# Design review of a nanobody against a Colwellia DUF2384 protein

The target was a DUF2384 domain-containing protein from Colwellia.

Target sequence, possibly a single domain of the protein: MEKKDISSNYHKLEKCCGEFFDEKEKIYFFPLIASWAGSDRQAVSWFQNEKIPALGGKTGLEICRNNQMNDFLHYIRQIEYGGFS

Starting nanobody (VHH), numbered sequentially along the chain: DVQLVESGGGLVQPGGSLRLSCAASGRTEGTRTMGWFRQAPGKAREFVVAINALGFTNDAVSLEGRFTISRDNAKNTVYLQINSLRPEDTAVYYCASTSTLVVRVLGNAGGADYWGQGTLVTVSS

This is the structural model for those sequences.
Amino acid sequence: MEKKDISSNYHKLEKCCGEFFDEKEKIYFFPLIASWAGSDRQAVSWFQNEKIPALGGKTGLEICRNNQMNDFLHYIRQIEYGGFS
Amino acid sequence: DVQLVESGGGLVQPGGSLRLSCAASGRTEGTRTMGWFRQAPGKAREFVVAINALGFTNDAVSLEGRFTISRDNAKNTVYLQINSLRPEDTAVYYCASTSTLVVRVLGNAGGADYWGQGTLVTVSS
């Protein structure tokens, strides 16, 4: 899958947070969160606005701006395979 | 392995409001998405609204936002707020759940893995 394909298929997510993730991380994260949310737009809204208690009450955007993308993706993998908190 | 218990149904007047609850117990993996269906007498069960553990929602278009779902993950409970009640909202309301976080999967009854017993809402003048 080429970089242009993931970015064009999830252009709102790319514009919102593409700078924080490499190509492999986008291929994992963008389709997953958009599917859970029901749309690219709803995923962006969540990433920007929803505070995550398990991550200190910060939004995904705040976590990534603090250079903590690995912690954020670890949380997403835990939700995918384990559960939520 | 998942039990869903609805509460909050009853008799209400047109224009009123009602809040239903659905408490889940058992395996949390089976409640990643939860939602509400309803069945009026003599009609097919229809989707109302769903919410997943991350707070994403999917609403039935025909209900035009009169039905609001919320979720308390700590209590493993979802709530259905029904506003501006109409006689045609009279139905048994069922809680349902499924193991996927894909919120739209619960958009039809075939996507549900578990069902509650139902709670009756009667709207009469």
């Amino acid at each position: 899958m080429e970089k242009k394909d993931i970015s064009s298929n999830y252009h709102k997510l790319e514009k919102c947070c593409g700078e924080f993730f490499d190509e492999k991380e986008k291929i994992y994260f963008f389709p997953l969160i958009a599917s859970w949310a029901g749309s690219d737009r709803q995923a962006v809204s969540w990433f920007q606005n929803e505070k995550i208690p398990a991550l200190g009450g910060k939004t995904g955007l705040e976590i990534c701006r603090n250079n903590q993308m690995n912690d954020f993706l670890h949380y997403i993998r835990q939700i995918e395979y384990g559960g939520f908190s | 392995d998942v039990q869903l218990v609805e509460s909050g149904g009853g008799l209400v007047q047109p224009g009123g409001s009602l809040r239903l609850s659905c408490a889940a117990s058992g395996r949390t993996e089976g409640t990643r998405t939860m939602g509400w269906f309803r069945q009026a007498p003599g009609k097919a069960r229809e989707f109302v609204v769903a919410i997943n553990a991350l707070g994403f929602t999917n609403d039935a278009v025909s209900l035009e936002g009169r039905f609001t779902i919320s979720r308390d993950n700590a209590k493993n409970t979802v709530y259905l707020q029904i506003n501006s009640l109409r006689p045609e909202d009279t139905a048994v309301y069922y809680c349902a759940s499924t193991s996927t976080l894909v919120v739209r999967v619960l958009g039809n009854a075939g996507g549900a893995d578990y069902w509650g017993q139902g709670t009756l809402v009667t709207v009469s003048s």

Every structure described here, and every gain, loss or lack of change, was a computational estimate rather than a measurement.

## CDR1 and CDR2 beside the target's C-terminal tail

The first candidate carried A53→D in the binder's CDR2, and it was expected to hurt. The alanine had rested against target F84, whereas the aspartate variant could not be placed reliably on the target. A carboxylate is costly to strip of water, so it may have been a poor neighbor for the phenyl ring. The starting design remained the reference, the best design so far against which each candidate was judged.

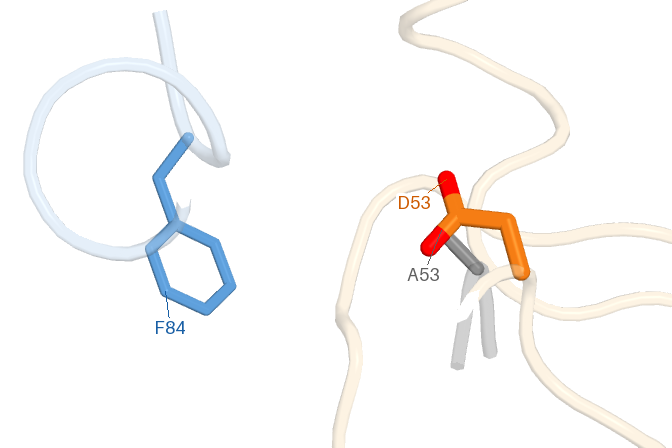
Binder A53→D is shown beside target F84, with the old side chain in gray, the new one in orange and the target's residues in blue. The close-ups each come from a single predicted structure, whose polar contacts are dashed; some don't hold up in repeat predictions, and the text doesn't count them.

In CDR1, R32→L was also expected to hurt, and it was dropped. The arginine had made a hydrogen bond to the backbone of target G82; with leucine, no dependable model of the complex emerged. A leucine side chain cannot donate hydrogen bonds, which probably left it ill suited to this stretch of backbone.

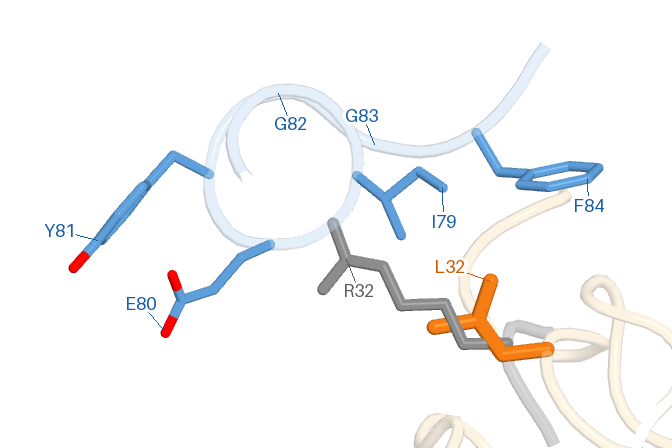
Binder R32→L is shown with target residues I79 through F84.

## CDR2 and CDR3 around target S35 and W36

The CDR3 replacement V102→R was expected to help, and this candidate became the reference. Valine had only grazed target S35 and W36, while arginine lay against S35. A longer side chain with a polar tip plausibly suited the surroundings of a serine better than a short, hydrophobic one did.

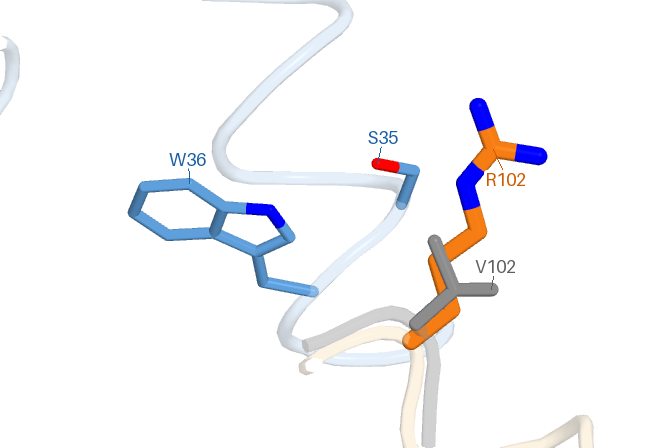
Binder V102→R is shown with target S35 and W36.

L54→S, in CDR2, was expected to hurt badly. In the reference, the leucine had nestled against target W36, I79 and F84, and the serine variant had no convincing position on the target. A small hydroxyl-bearing side chain likely left those hydrophobic residues uncovered. Leucine was kept.

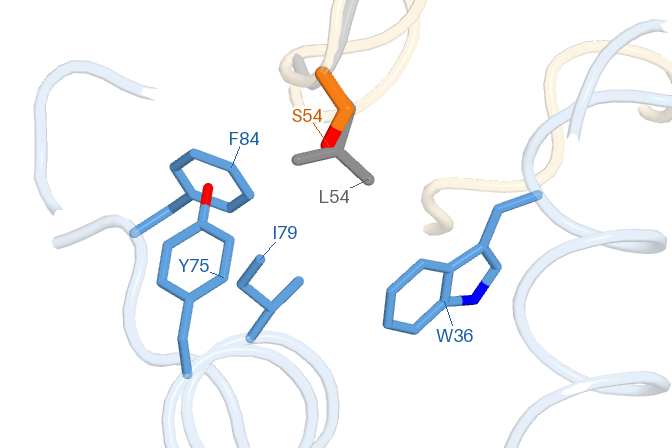
Binder L54→S is shown with target W36, Y75, I79 and F84, with the variant superimposed on the earlier design's pose.

Little difference was expected from R102→S in CDR3, so arginine stayed. Serine formed a hydrogen bond to target S35 where arginine had simply leaned on it. Elsewhere, binder A53 lost its contact with target F84, and binder V103 lost its backbone-to-backbone hydrogen bond with target W36. The gain and losses may have offset each other, and the tie suggested that position 102 needed neither length nor positive charge.

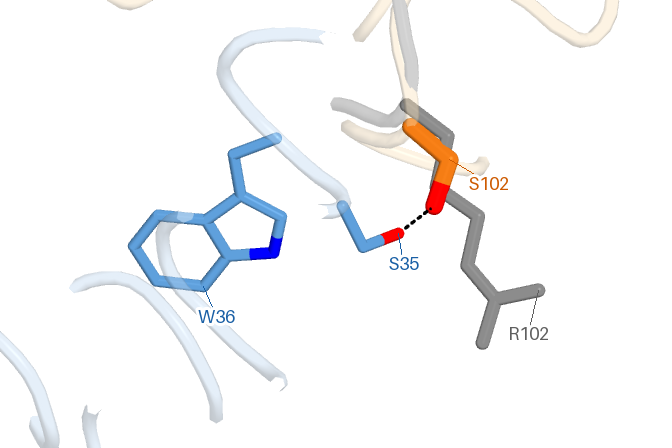
Binder R102→S appears next to target S35 and W36.

Shortening the neighboring CDR3 residue with L101→V was expected to hurt severely, and the replacement was discarded. Leucine had sat against target W36, but with valine the arrangement of the complex became uncertain. Valine is hydrophobic too, so its shorter reach or its branching next to the backbone was the likelier cause.

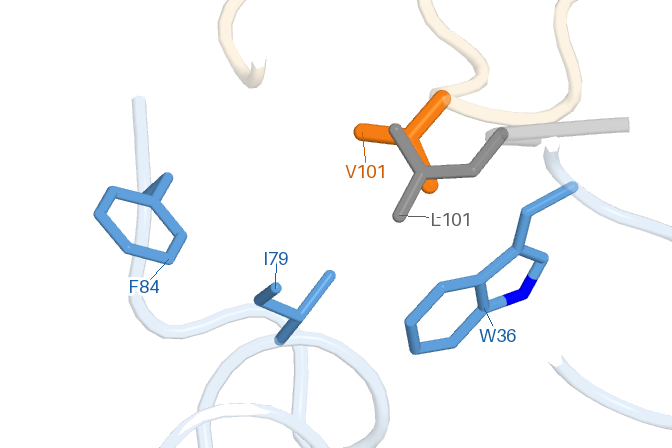
Binder L101→V is shown with target W36, I79 and F84.

At the same position, L101→M was expected to help and was carried forward alongside R102. Methionine kept the contact with target W36 and also reached target I79, perhaps because its flexible, unbranched chain could adapt to both. The wider interface shifted as well. Binder T28 and N73 came against target F84 and binder L54 met target W46, while the backbone of binder T57 lost a hydrogen bond to target Q42.

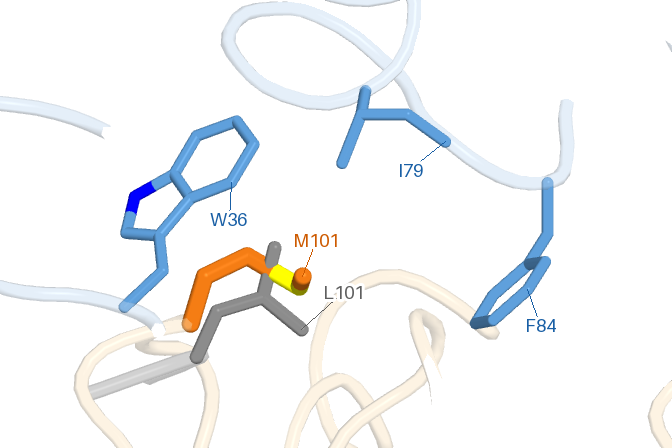
Binder L101→M appears among target W36, I79 and F84.

## The hydrophobic patch and the adjoining tail

The candidate with L54→V in CDR2 was expected to hurt and was not retained. Leucine had contacted target W36, W46 and Y75, with a hydrogen bond from its backbone to W46. Valine preserved all of these and added target I79, so the local contacts did not explain the decline. Binder T28 did lose its contact with target F84, though the importance of that loss was unclear.

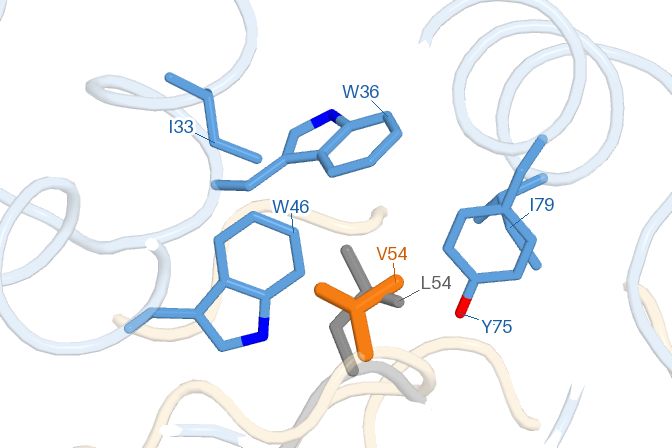
Binder L54→V is shown with target I33, W36, W46, Y75 and I79.

R32→K in CDR1 was expected neither to help nor to hurt, leaving the reference unchanged. In this reference the arginine only skimmed target residues I79 through F84, whereas lysine formed hydrogen bonds to the backbone of I79, E80 and G82. Those bonds brought no net advantage. Together with the leucine result, this suggested that either long, positively charged donor could serve here.

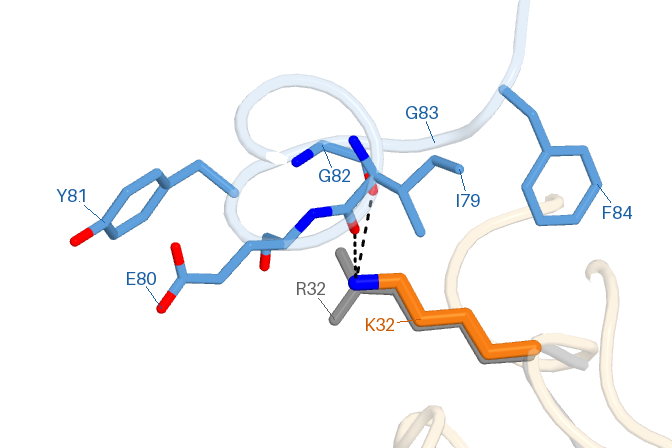
Binder R32→K appears alongside target residues I79 through F84.

A roughly neutral effect was expected from L54→I in CDR2, and leucine stayed. Isoleucine held on to target W36 and W46, including the backbone hydrogen bond, and traded target Y75 for I79. The contact between binder T28 and target F84 vanished here too, which made it a weak explanation for the valine result. Side-chain volume seemed the better guide, since isoleucine matches leucine in size and valine is smaller.

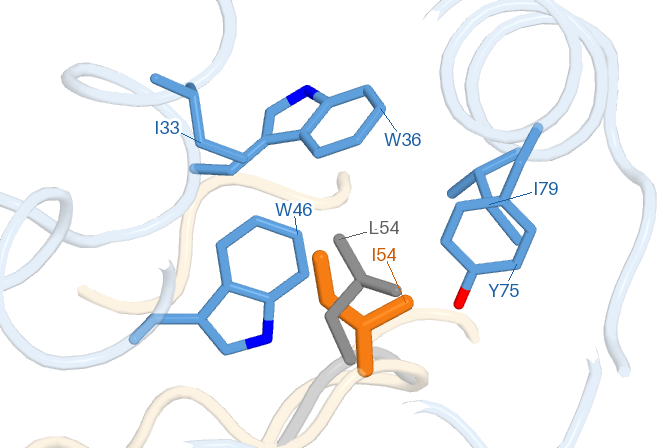
Binder L54→I is shown amid target I33, W36, W46, Y75 and I79.

One residue earlier in CDR2, A53→V was expected to make little difference and was not adopted. Both side chains lay against target F84, and the extra methyl groups found no new partner. The position apparently accepted a little more nonpolar bulk, although it had not accepted aspartate.

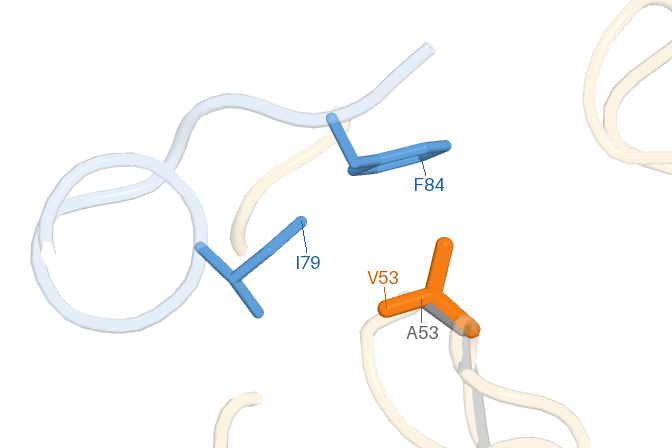
Binder A53→V is shown with target I79 and F84.

Introducing an aromatic ring into CDR3 with M101→Y was expected to hurt greatly. Methionine had spanned target W36 and I79, while the tyrosine variant yielded no trustworthy arrangement whose contacts could be compared. The broad, rigid ring may have been unable to fit where a slender chain had. The reference kept M101.

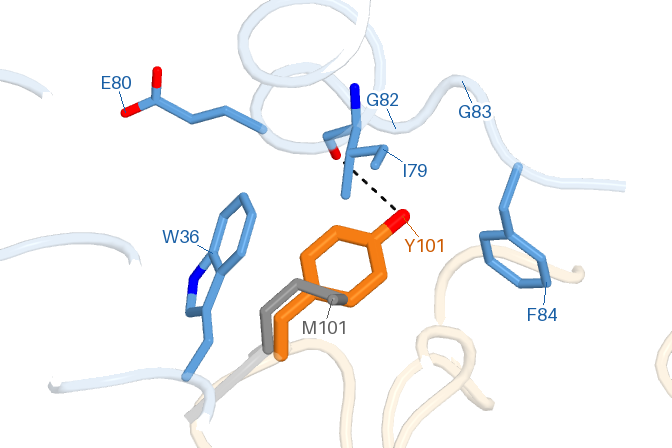
Binder M101→Y is shown with target W36, I79, E80 and G82 through F84.

L54→F in CDR2 was likewise expected to hurt a great deal, and it was set aside. Leucine had fitted against target W36, W46 and Y75, but the phenylalanine variant could not be positioned with any certainty. Aromatic neighbors were evidently no guarantee that another ring would suit. With the serine, valine and isoleucine results, this pointed to a hydrophobic space of about leucine's size.

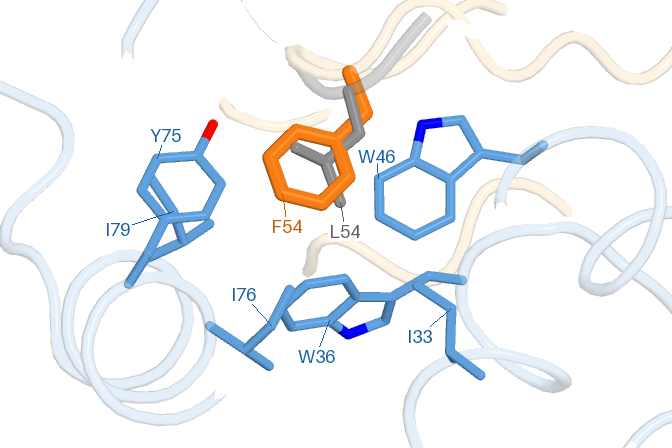
Binder L54→F appears with target I33, W36, W46, Y75, I76 and I79.

## The target surface from I33 to E50

In CDR3, R102→M was expected to hurt, so arginine was retained. Both residues rested on target S35, and the contacts alone did not account for the difference. Across the candidates, however, arginine and serine had fared alike, while valine and methionine each fell behind arginine. That pattern suggested a preference for a polar side chain, possibly because the position remained partly exposed to water.

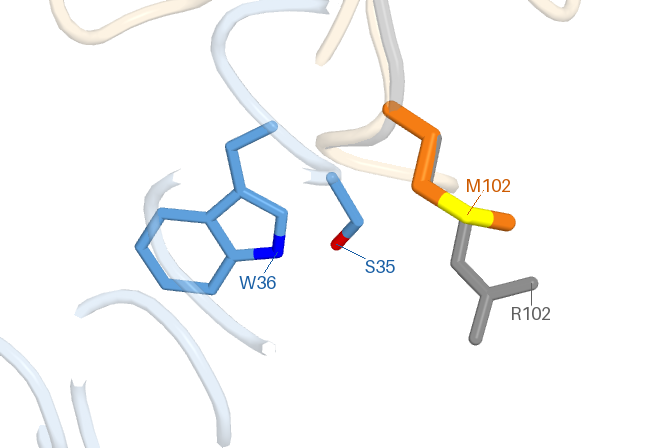
Binder R102→M is shown beside target S35 and W36.

The CDR2 replacement F56→M was expected to help, and it joined M101 and R102 in the reference. Methionine touched the same target residues as phenylalanine had: I33, W36, A37 and W46. Elsewhere, binder R104 gained a hydrogen bond to target Q42, binder N52 lost its hydrogen bond to the backbone of target W36, and binder R102 no longer rested on target S35. A pliable chain may have let the loops settle differently over this hydrophobic surface, but the contacts did not single out a cause.

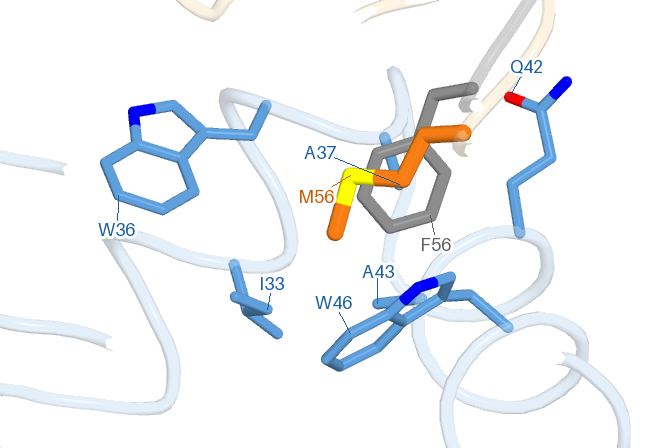
Binder F56→M is shown with target I33, W36, A37, Q42, A43 and W46.

Adding a side chain in CDR2 through G55→R was expected to help, and this candidate took over as the reference. Glycine had made only glancing contact with target W46 and E50. Arginine lay along E50, in a target loop, and formed a salt bridge with it. The benefit probably came from pairing opposite charges at the edge of the hydrophobic patch, where glycine had offered almost nothing.

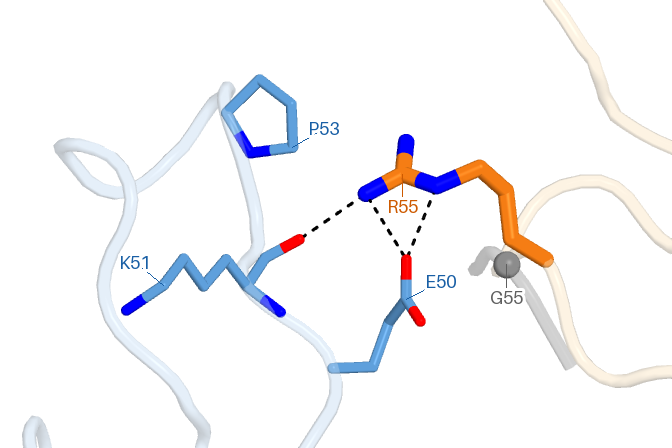
Binder G55→R appears with target E50, K51 and P53.

## CDR3 against target W36 and I79

M101→N in CDR3 was expected to hurt, and methionine was kept. Asparagine still contacted target W36 but no longer reached I79, and binder L54 lost its contact with target Y75. A shorter, polar amide was presumably a poorer match for this nonpolar surface than the long chain of methionine.

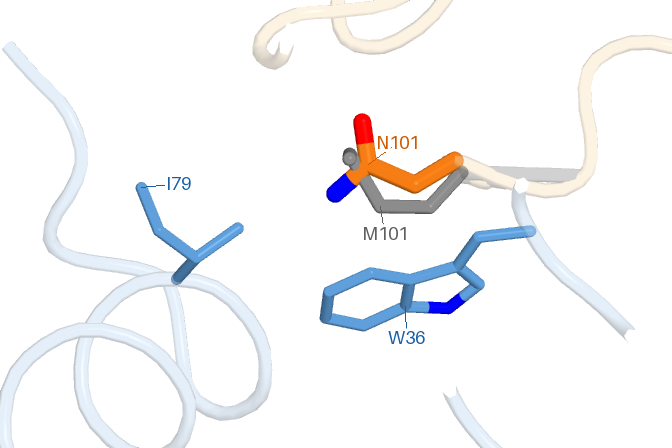
Binder M101→N is shown with target W36 and I79.

## The interface as a whole

The best design overall combined G55→R, F56→M, L101→M and V102→R. It was predicted to be far better than the starting nanobody, and its interface was modelled with confidence.

Final sequence: DVQLVESGGGLVQPGGSLRLSCAASGRTEGTRTMGWFRQAPGKAREFVVAINALRMTNDAVSLEGRFTISRDNAKNTVYLQINSLRPEDTAVYYCASTSTMRVRVLGNAGGADYWGQGTLVTVSS

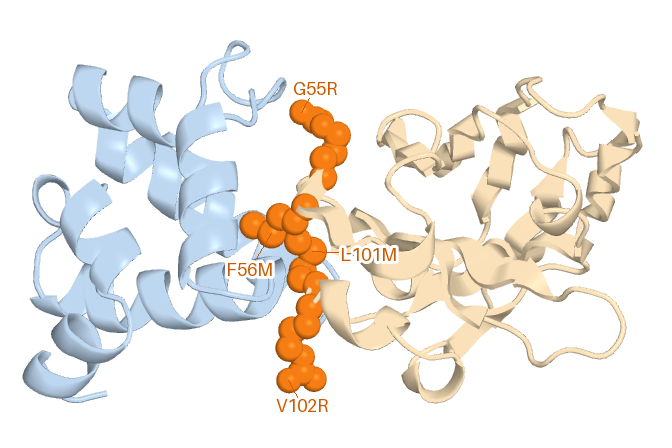
The whole final complex is shown with the target in pale blue, the binder in pale orange and the side chains that differ from the start as orange spheres.

The predictions favored a binder that surrounded target W36 with medium-sized, nonaromatic hydrophobic side chains at positions 54, 56 and 101. In the final model, binder L54 covered target W36, W46, Y75 and I79, and its backbone made a hydrogen bond to W46; isoleucine had served about equally well. Binder M56 covered target I33, W36, A37 and W46, while binder M101 spanned target W36 and I79. At both of these positions, flexible methionine was the most favored residue tried.

Polar contacts bordered that core. Binder R55 paired with target E50, and binder R32 made a hydrogen bond to the backbone of target I79, with lysine a comparable option at position 32. Binder V103 formed a backbone-to-backbone hydrogen bond with target W36, and binder R104 bonded to target Q42 and the backbone of G38. Neither 103 nor 104 was varied, so their side-chain preferences remained unknown. The predictions also favored a polar residue at binder position 102 and a small nonpolar one at 53.

Among the binder replacements tried, the predictions argued against leucine at 32, aspartate at 53, valine at 54, asparagine at 101 and hydrophobic residues at 102. They argued most strongly against serine or phenylalanine at 54 and valine or tyrosine at 101, where the favored side chains were nonpolar, longer than valine and free of rings.